Designing a minibinder against a UVR domain-containing protein from Hoylesella marshii

The most distinctive residue at this site is a tryptophan, which shares a helical surface with tyrosines, phenylalanines and several basic side chains. The target is a UVR domain-containing protein from Hoylesella marshii, and the binder has 68 residues and four helices. All the structures and outcomes here are computed predictions, with no experimental test behind them.

Target sequence: MLTNSGLQAFKDNIVFTFTAGRTVHVSELNCEELQKLCDIMRKKGFPVTQGETLEYRLRRKIYALCFDAGIIYGHTQEDWKMNFAKVDAFCMERGAVKKGIKEQNLNELKRTLKQFSAIATKVQKRQNRVLLIAKLESDLNEAIHAEDFELCASIREQINNIILNVKTKQEQ

Starting design: SFFVFFLMDELEELEEAIEEGDEERAMKILSEIIYFLTPEEIKEMFKSGVAPEFLRILDMFLNKFFGN

Folding the sequences together gives this model.
Amino acid sequence: MLTNSGLQAFKDNIVFTFTAGRTVHVSELNCEELQKLCDIMRKKGFPVTQGETLEYRLRRKIYALCFDAGIIYGHTQEDWKMNFAKVDAFCMERGAVKKGIKEQNLNELKRTLKQFSAIATKVQKRQNRVLLIAKLESDLNEAIHAEDFELCASIREQINNIILNVKTKQEQ
Amino acid sequence: SFFVFFLMDELEELEEAIEEGDEERAMKILSEIIYFLTPEEIKEMFKSGVAPEFLRILDMFLNKFFGN
Repeated sequence: MLTNSGLQAFKDNIVFTFTAGRTVHVSELNCEELQKLCDIMRKKGFPVTQGETLEYRLRRKIYALCFDAGIIYGHTQEDWKMNFAKVDAFCMERGAVKKGIKEQNLNELKRTLKQFSAIATKVQKRQNRVLLIAKLESDLNEAIHAEDFELCASIREQINNIILNVKTKQEQ
Repeated sequence: SFFVFFLMDELEELEEAIEEGDEERAMKILSEIIYFLTPEEIKEMFKSGVAPEFLRILDMFLNKFFGN
């Protein structure tokens, strides 16, 4: 490791070892080999303080919650670039912290995480209720065709109770 | 999964840092990625086709700062 030539030979030996002699090229690593390389790099190669990595961890959690809440969506590389702008706009307009995600410090990220966690929970509860009503409407149709009128009445009551509970919570 | 798209954003910043010769910033970005990668996320990288891009950028990092 005293010269650039020695550093290159060291890198090639590491890749050669991880691949059990298959290659010296990093670009040819498979999944298991990449896992081994990451493990070694964590132990020996990259001194990063815990404080510096916590902000990264929180940013990952926030973006995942935004996806769960439906603030961001999509499946293409172009979609995710637009999605980062959507999250920043949301933070600037409606966020507890009026800053883009990458400009927030650790304490600010914790506040933003709390806010998006609450939003995601409310959205998931609403989505679960919609799915439950759709299932009950399907079951009602089956009960109608079966001429099971007691089951029909029971299913209608369940649907009405779900709708009433939604209205009560929205008014609170 | 959203992880793959988040990773691609971090890789663009990493590649920029490497091209600028900013070893400190490149090391920080790569370290953050490495410390939090899980076995499941690495598998997802290979299934989604992002793994070749990650490996290309990792090779660029090593050649730029630890190669000839």

Each mutant is made from the working design, meaning the best so far, and is compared with it.

The first mutant combines F36N and L55Q. Binder F36, in helix 2, rests on target T53, Y56 and R57 and has a backbone hydrogen bond to R60, while binder L55, in helix 4, touches target S27, L29 and L34. The pair is predicted to boost binding, and both substitutions are carried forward. N36 hydrogen bonds to target R57, and Q55 to the backbone of target V26 and L29. Both amides plausibly satisfy polar groups that the old side chains could not, though their shares of the gain are unknown.

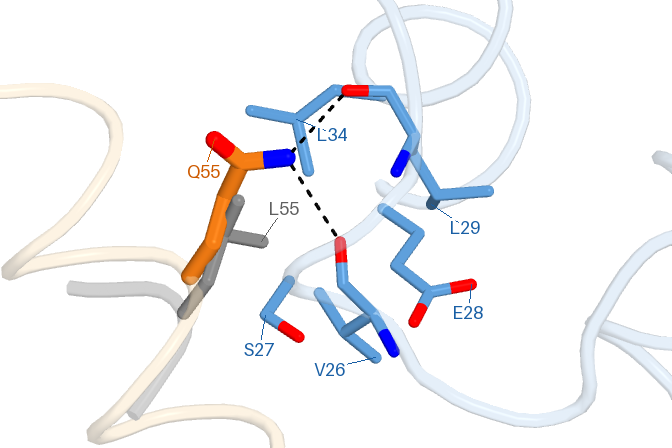
L55Q beside target V26, S27, L29 and L34, with the old side chain gray, the new one orange and the target residues blue. In every panel, a dashed line is a polar contact in that particular model; only those that persist from model to model count as bonds in the text.

Next come I34L and L58N. Binder I34, in helix 2, touches target M41 and R42, and binder L58, in helix 4, lies against target V26 and M41. This mutant is predicted to be severely damaging, and no reliable complex emerges. An asparagine facing valine and methionine would lack good hydrogen bond partners, although the altered branching at position 34 could also matter.

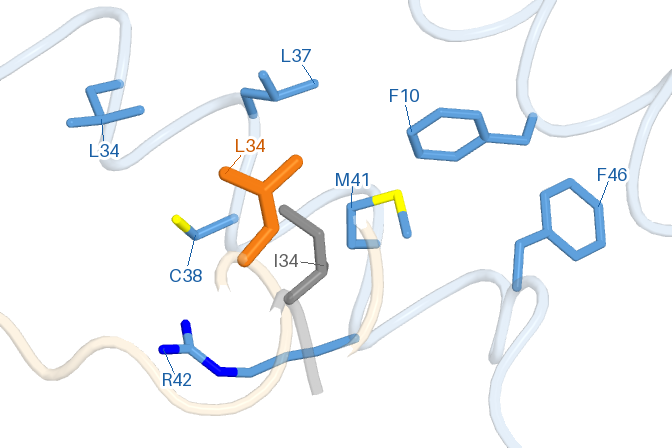
I34L among target C38, M41, R42 and F46.

E32R and N36D both change the charge of helix 2. Binder E32 forms a salt bridge with target R59, binder N36 hydrogen bonds to target R57, and both touch target Y56. The combination is predicted to be tolerated, with essentially no change, so the working design stays. D36 now pairs with R57, while R32 keeps Y56 but has no bridge to R59, and binder E12 loses its bridge to target K81. The gains and losses may simply cancel.

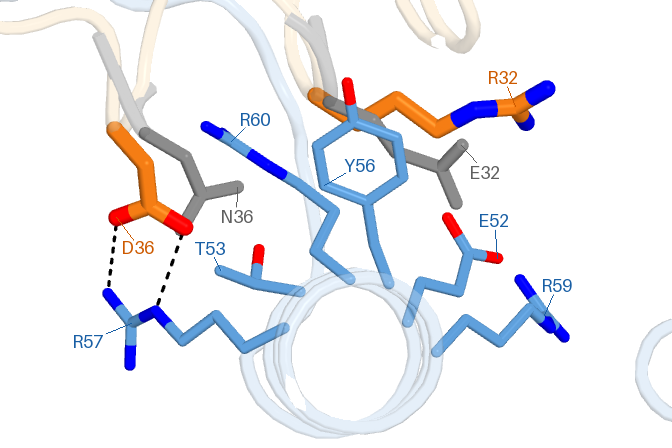
N36D and E32R near target Y56, R57 and R59.

Another mutant pairs F6L with L58N. Binder F6, in helix 1, sits among target Y56, R60 and Y63, and L58 again starts out against target V26 and M41. Predicted binding falls sharply, and the binder cannot be placed with confidence. L58N is common to two such results, which makes it a suspect, but it has a companion substitution each time.

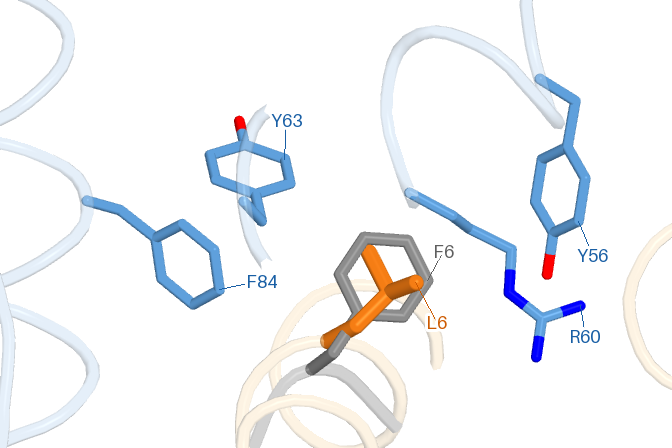
F6L with target Y56, R60, Y63 and F84.

F5L and Q55H act on separate helices. Binder F5 touches target H75 and W80, while Q55 bonds to the backbone of target V26 and L29. Together they are predicted to diminish binding greatly. L5 still reaches H75 and W80, but H55 trades both backbone bonds for one to target S27, and binder D59 loses its hold on target V26. Disruption of that polar network is a likely cause, perhaps compounded by the missing ring at position 5.

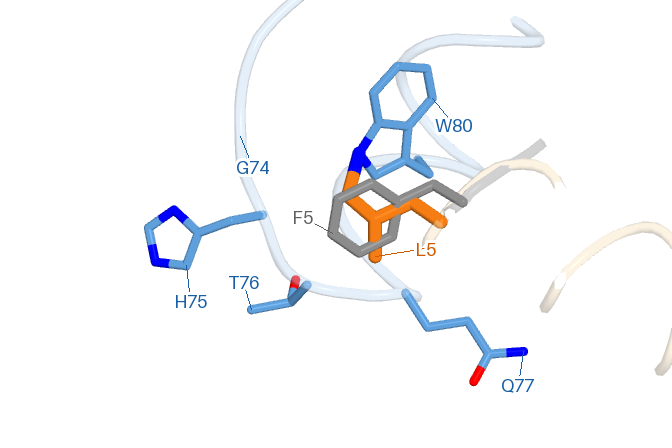
F5L next to target H75, T76 and W80.

Now take F6P with D59E. F6 contacts target Y56, R60 and Y63, and binder D59, in helix 4, touches target H25 and bonds to the V26 backbone. The mutant is predicted to be damaging. E59 adds hydrogen bonds to target H25 and the S27 backbone, but P6 retains only Y63, and binder F2 loses target R60 and A64. Proline offers less surface and can distort a helix, which probably outweighs the new bonds.

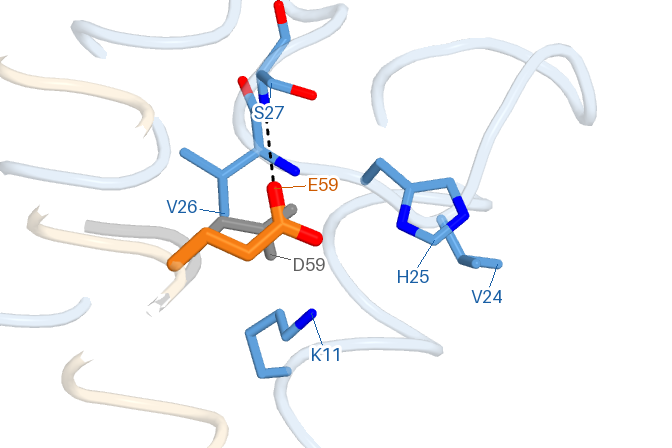
D59E alongside target H25, V26 and S27.

F2Y and E10R both lie in helix 1. Binder F2 meets target R60 and A64, while binder E10 touches target Y56 and forms a salt bridge with K102. These substitutions are predicted to diminish binding. Y2 sits against target A64 and W80, R10 puts a positive charge near K102, and binder E13 also loses its bridge to that lysine. Repulsion is a reasonable explanation, though the tyrosine may contribute.

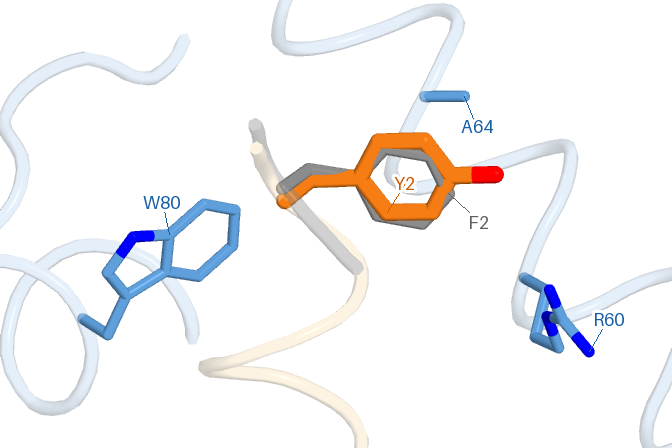
F2Y with target R60, A64 and W80.

The following mutant carries P39K and Q55I. Binder P39, in helix 3, only grazes target Q35, and Q55 has its bonds to the backbone of target V26 and L29. The predicted effect is damaging. K39 makes fuller contact with Q35, and I55 still touches target V26, S27 and L34, but the backbone bonds disappear, as does the one from binder D59 to V26. As with histidine, the result suggests that glutamine's particular hydrogen bonds are useful here.

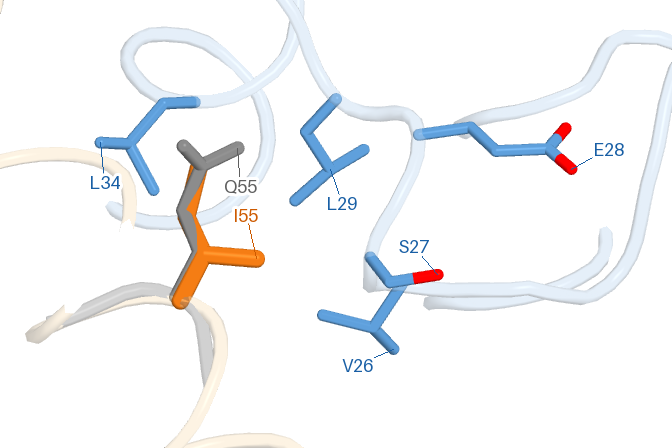
Q55I beside target V26, S27, L29 and L34.

E13L comes with F54Y. Binder E13, in helix 1, pairs with target K102, and binder F54, in helix 4, leans on target L34. A large drop in binding is predicted. With no dependable bound structure, there are no new contacts to explain it. Losing the salt bridge and pushing a hydroxyl into a nonpolar spot are both possibilities.

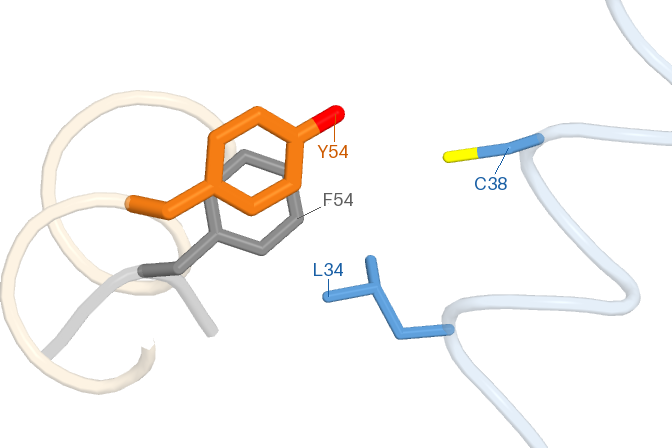
F54Y near target L34 and C38.

Then there are D9N and L58F. Binder D9, in helix 1, touches target F84 and pairs with K102, while L58 contacts target V26 and M41. This mutant is predicted to be advantageous and becomes the working design. F58 keeps both contacts and extends to target F10 and L37, whereas N9 stays on F84 without the salt bridge. Binder F6 also gains target F84, and D59 gains a hydrogen bond to target S27. Better filling of the hydrophobic patch by F58 would fit the poor results with asparagine there, but its effect is not isolated.

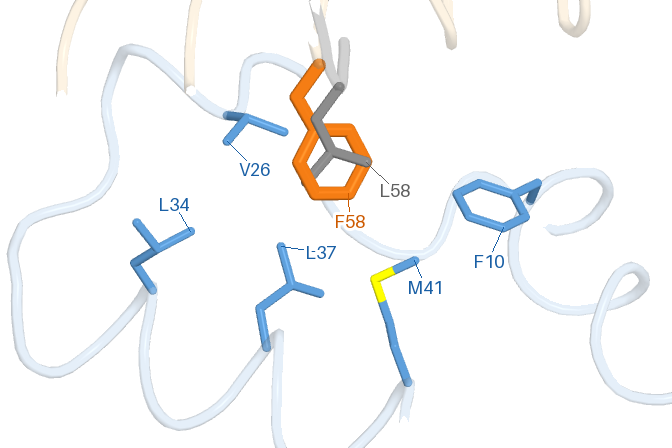
L58F among target F10, V26, L37 and M41.

E10D and E41D each shorten an acidic side chain. E10 touches target Y56 and pairs with K102, and binder E41, in helix 3, pairs with target R60. The two are predicted to diminish binding. D10 hydrogen bonds to Y56 but gives up K102, while D41 keeps its bridge. Binder F2, F6 and K43 lose contact with target R60, F84 and C31 respectively, so the shorter side chains may shift how the binder sits.

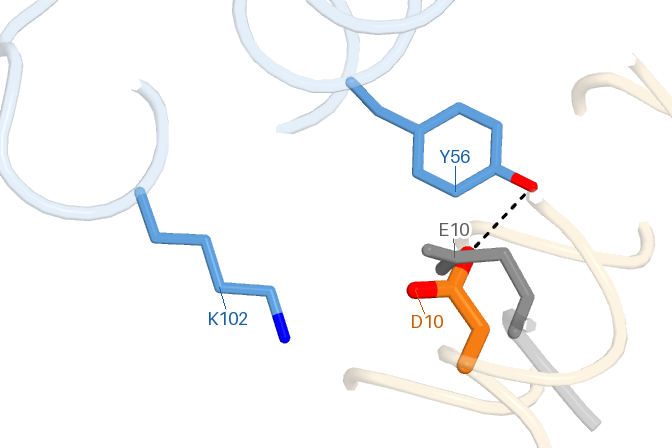
E10D with target Y56 and K102.

E10D appears again, this time with F2L. At this stage binder F2 contacts target R60, Y63, A64, F67 and W80, and E10 still has Y56 and K102. The combination is predicted to boost binding, so both substitutions join the working design. L2 keeps A64, F67 and W80, and D10 again bonds to Y56. Binder F6 leaves Y56 and gains A64 and W80, while F5 regains target H75. A smaller residue at position 2 may let helix 1 settle against the tryptophan. Since E10D occurs in both a loss and a gain, its own value is unclear.

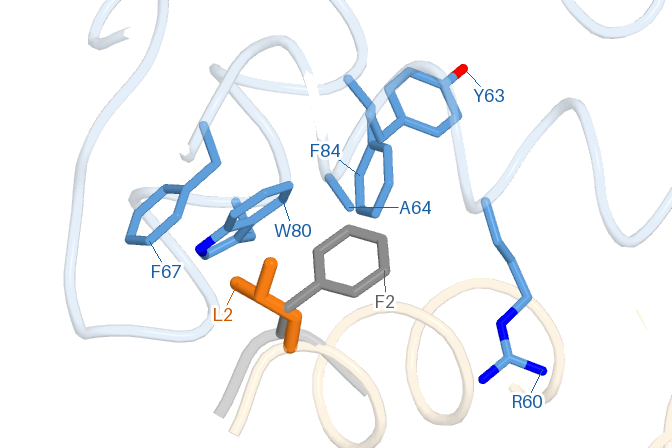
F2L among target Y63, A64, F67 and W80.

F46S and D59S introduce two serines. Binder F46, in helix 3, covers target N30, C31 and L34, while D59 touches target H25 and hydrogen bonds to V26 and S27. This is predicted to be highly damaging, and the model finds no convincing way to seat the binder. Serine is probably too small to replace either the ring's surface or the aspartate's network.

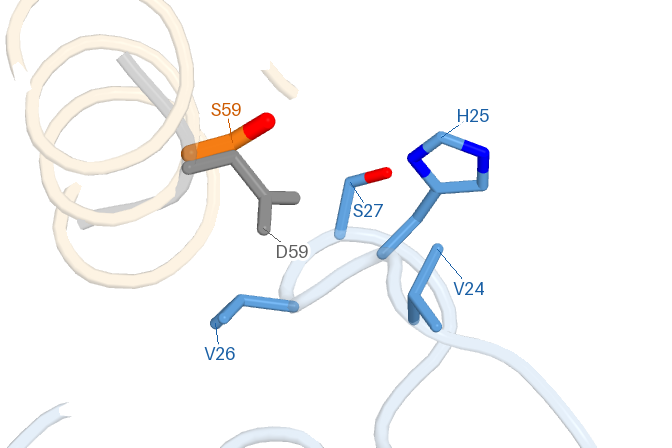
D59S next to target H25, V26 and S27.

Consider F6L with E12W. F6 is now surrounded by target R60, Y63, A64, W80 and F84, and binder E12, also in helix 1, pairs with target K81. Binding is predicted to diminish steeply. L6 holds only R60 and Y63, while W12 loses the salt bridge and lies on target Q77, which binder M8 no longer touches. Every mutant that shrinks F6 fares worse, suggesting that the ring matters, although none changes it alone.

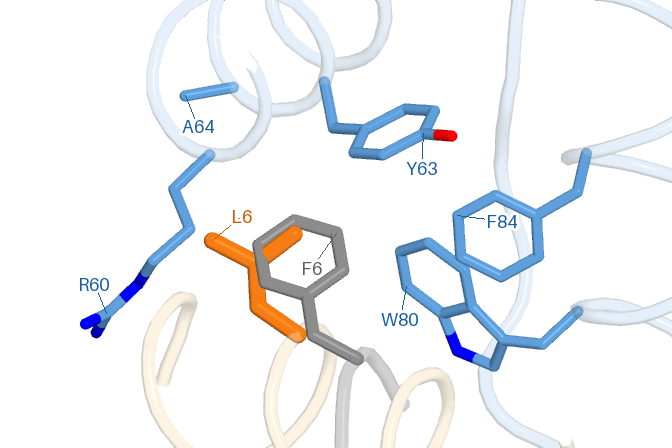
F6L with target R60, Y63, A64, W80 and F84.

F5H is paired with L37R. F5 lies along target H75, T76, Q77 and W80, and binder L37, in the loop after helix 2, has a backbone hydrogen bond to target R42. The mutant is predicted to be very damaging. H5 moves over to target Y63 and F67, bonding to the tyrosine and keeping W80, while binder L2 and F6 both lose W80. R37 keeps the backbone bond and adds a hydrogen bond to target Y56, but sits close to the positive target R60. Rearranged packing and repulsion could each be responsible.

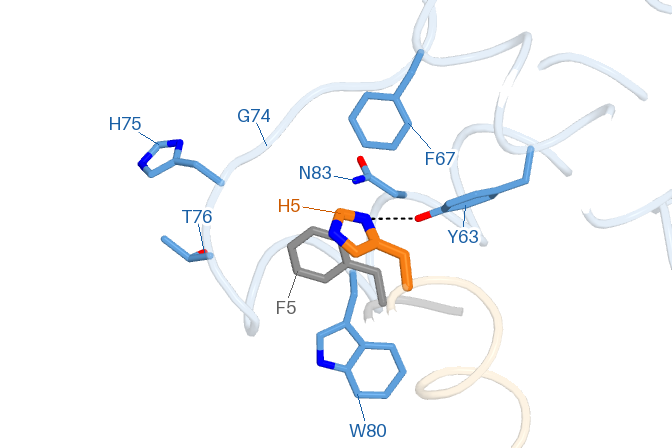
F5H near target Y63, F67, H75 and W80.

L2F and N36F restore two starting residues. L2 touches target A64, F67 and W80, and N36 touches target Y56 and bonds to R57. The reversal is predicted to diminish binding drastically, leaving no trustworthy complex. The starting design accommodates both rings, so the contacts do not explain a loss this large. The rings may fit less well alongside the other substitutions.

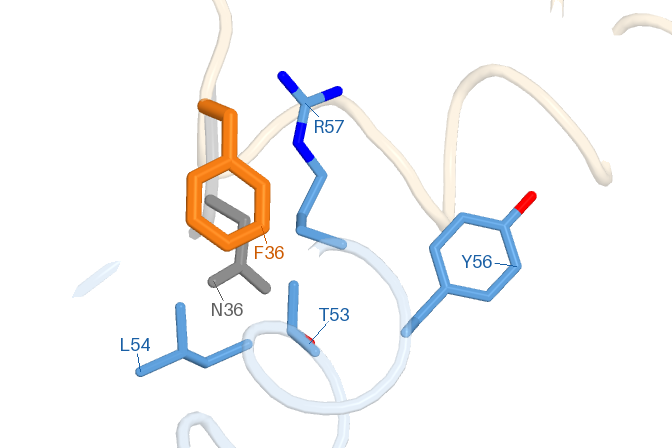
N36F beside target T53, Y56 and R57.

The best design overall is therefore the one produced by F2L and E10D, which also carries D9N, F36N, L55Q and L58F. It is predicted to bind far better than the starting design, and its interface is modelled with confidence.

Final design: SLFVFFLMNDLEELEEAIEEGDEERAMKILSEIIYNLTPEEIKEMFKSGVAPEFQRIFDMFLNKFFGN

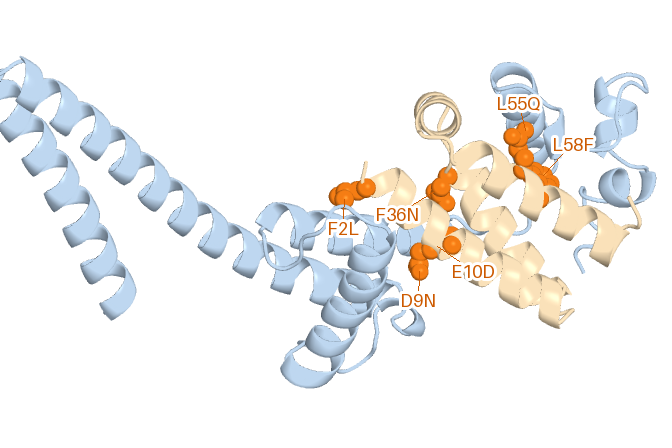
The whole final complex, with the target pale blue, the binder pale orange and the side chains that differ from the start as orange spheres.

The predictions favor a binder that covers two hydrophobic areas, though every substitution comes in a pair and single-position preferences remain inferences. Around target W80, they favor leucine at binder position 2 with phenylalanines at 5 and 6. Across target V26, L34, L37 and M41, they favor a large nonpolar side chain at binder position 58, supported by binder I34, F46 and F54.

Among the binder's polar positions, the models prefer glutamine at 55 and aspartate at 59 to bond with the target backbone between V26 and L29, and a small polar residue at 36 facing target R57. Acids at binder positions 12, 13, 32 and 41 complement target K81, K102, R59 and R60 respectively. The predictions argue against shrinking the rings at 5, 6 and 46, putting polar groups at 54 or 58, and bringing arginine close to target K102 or R60.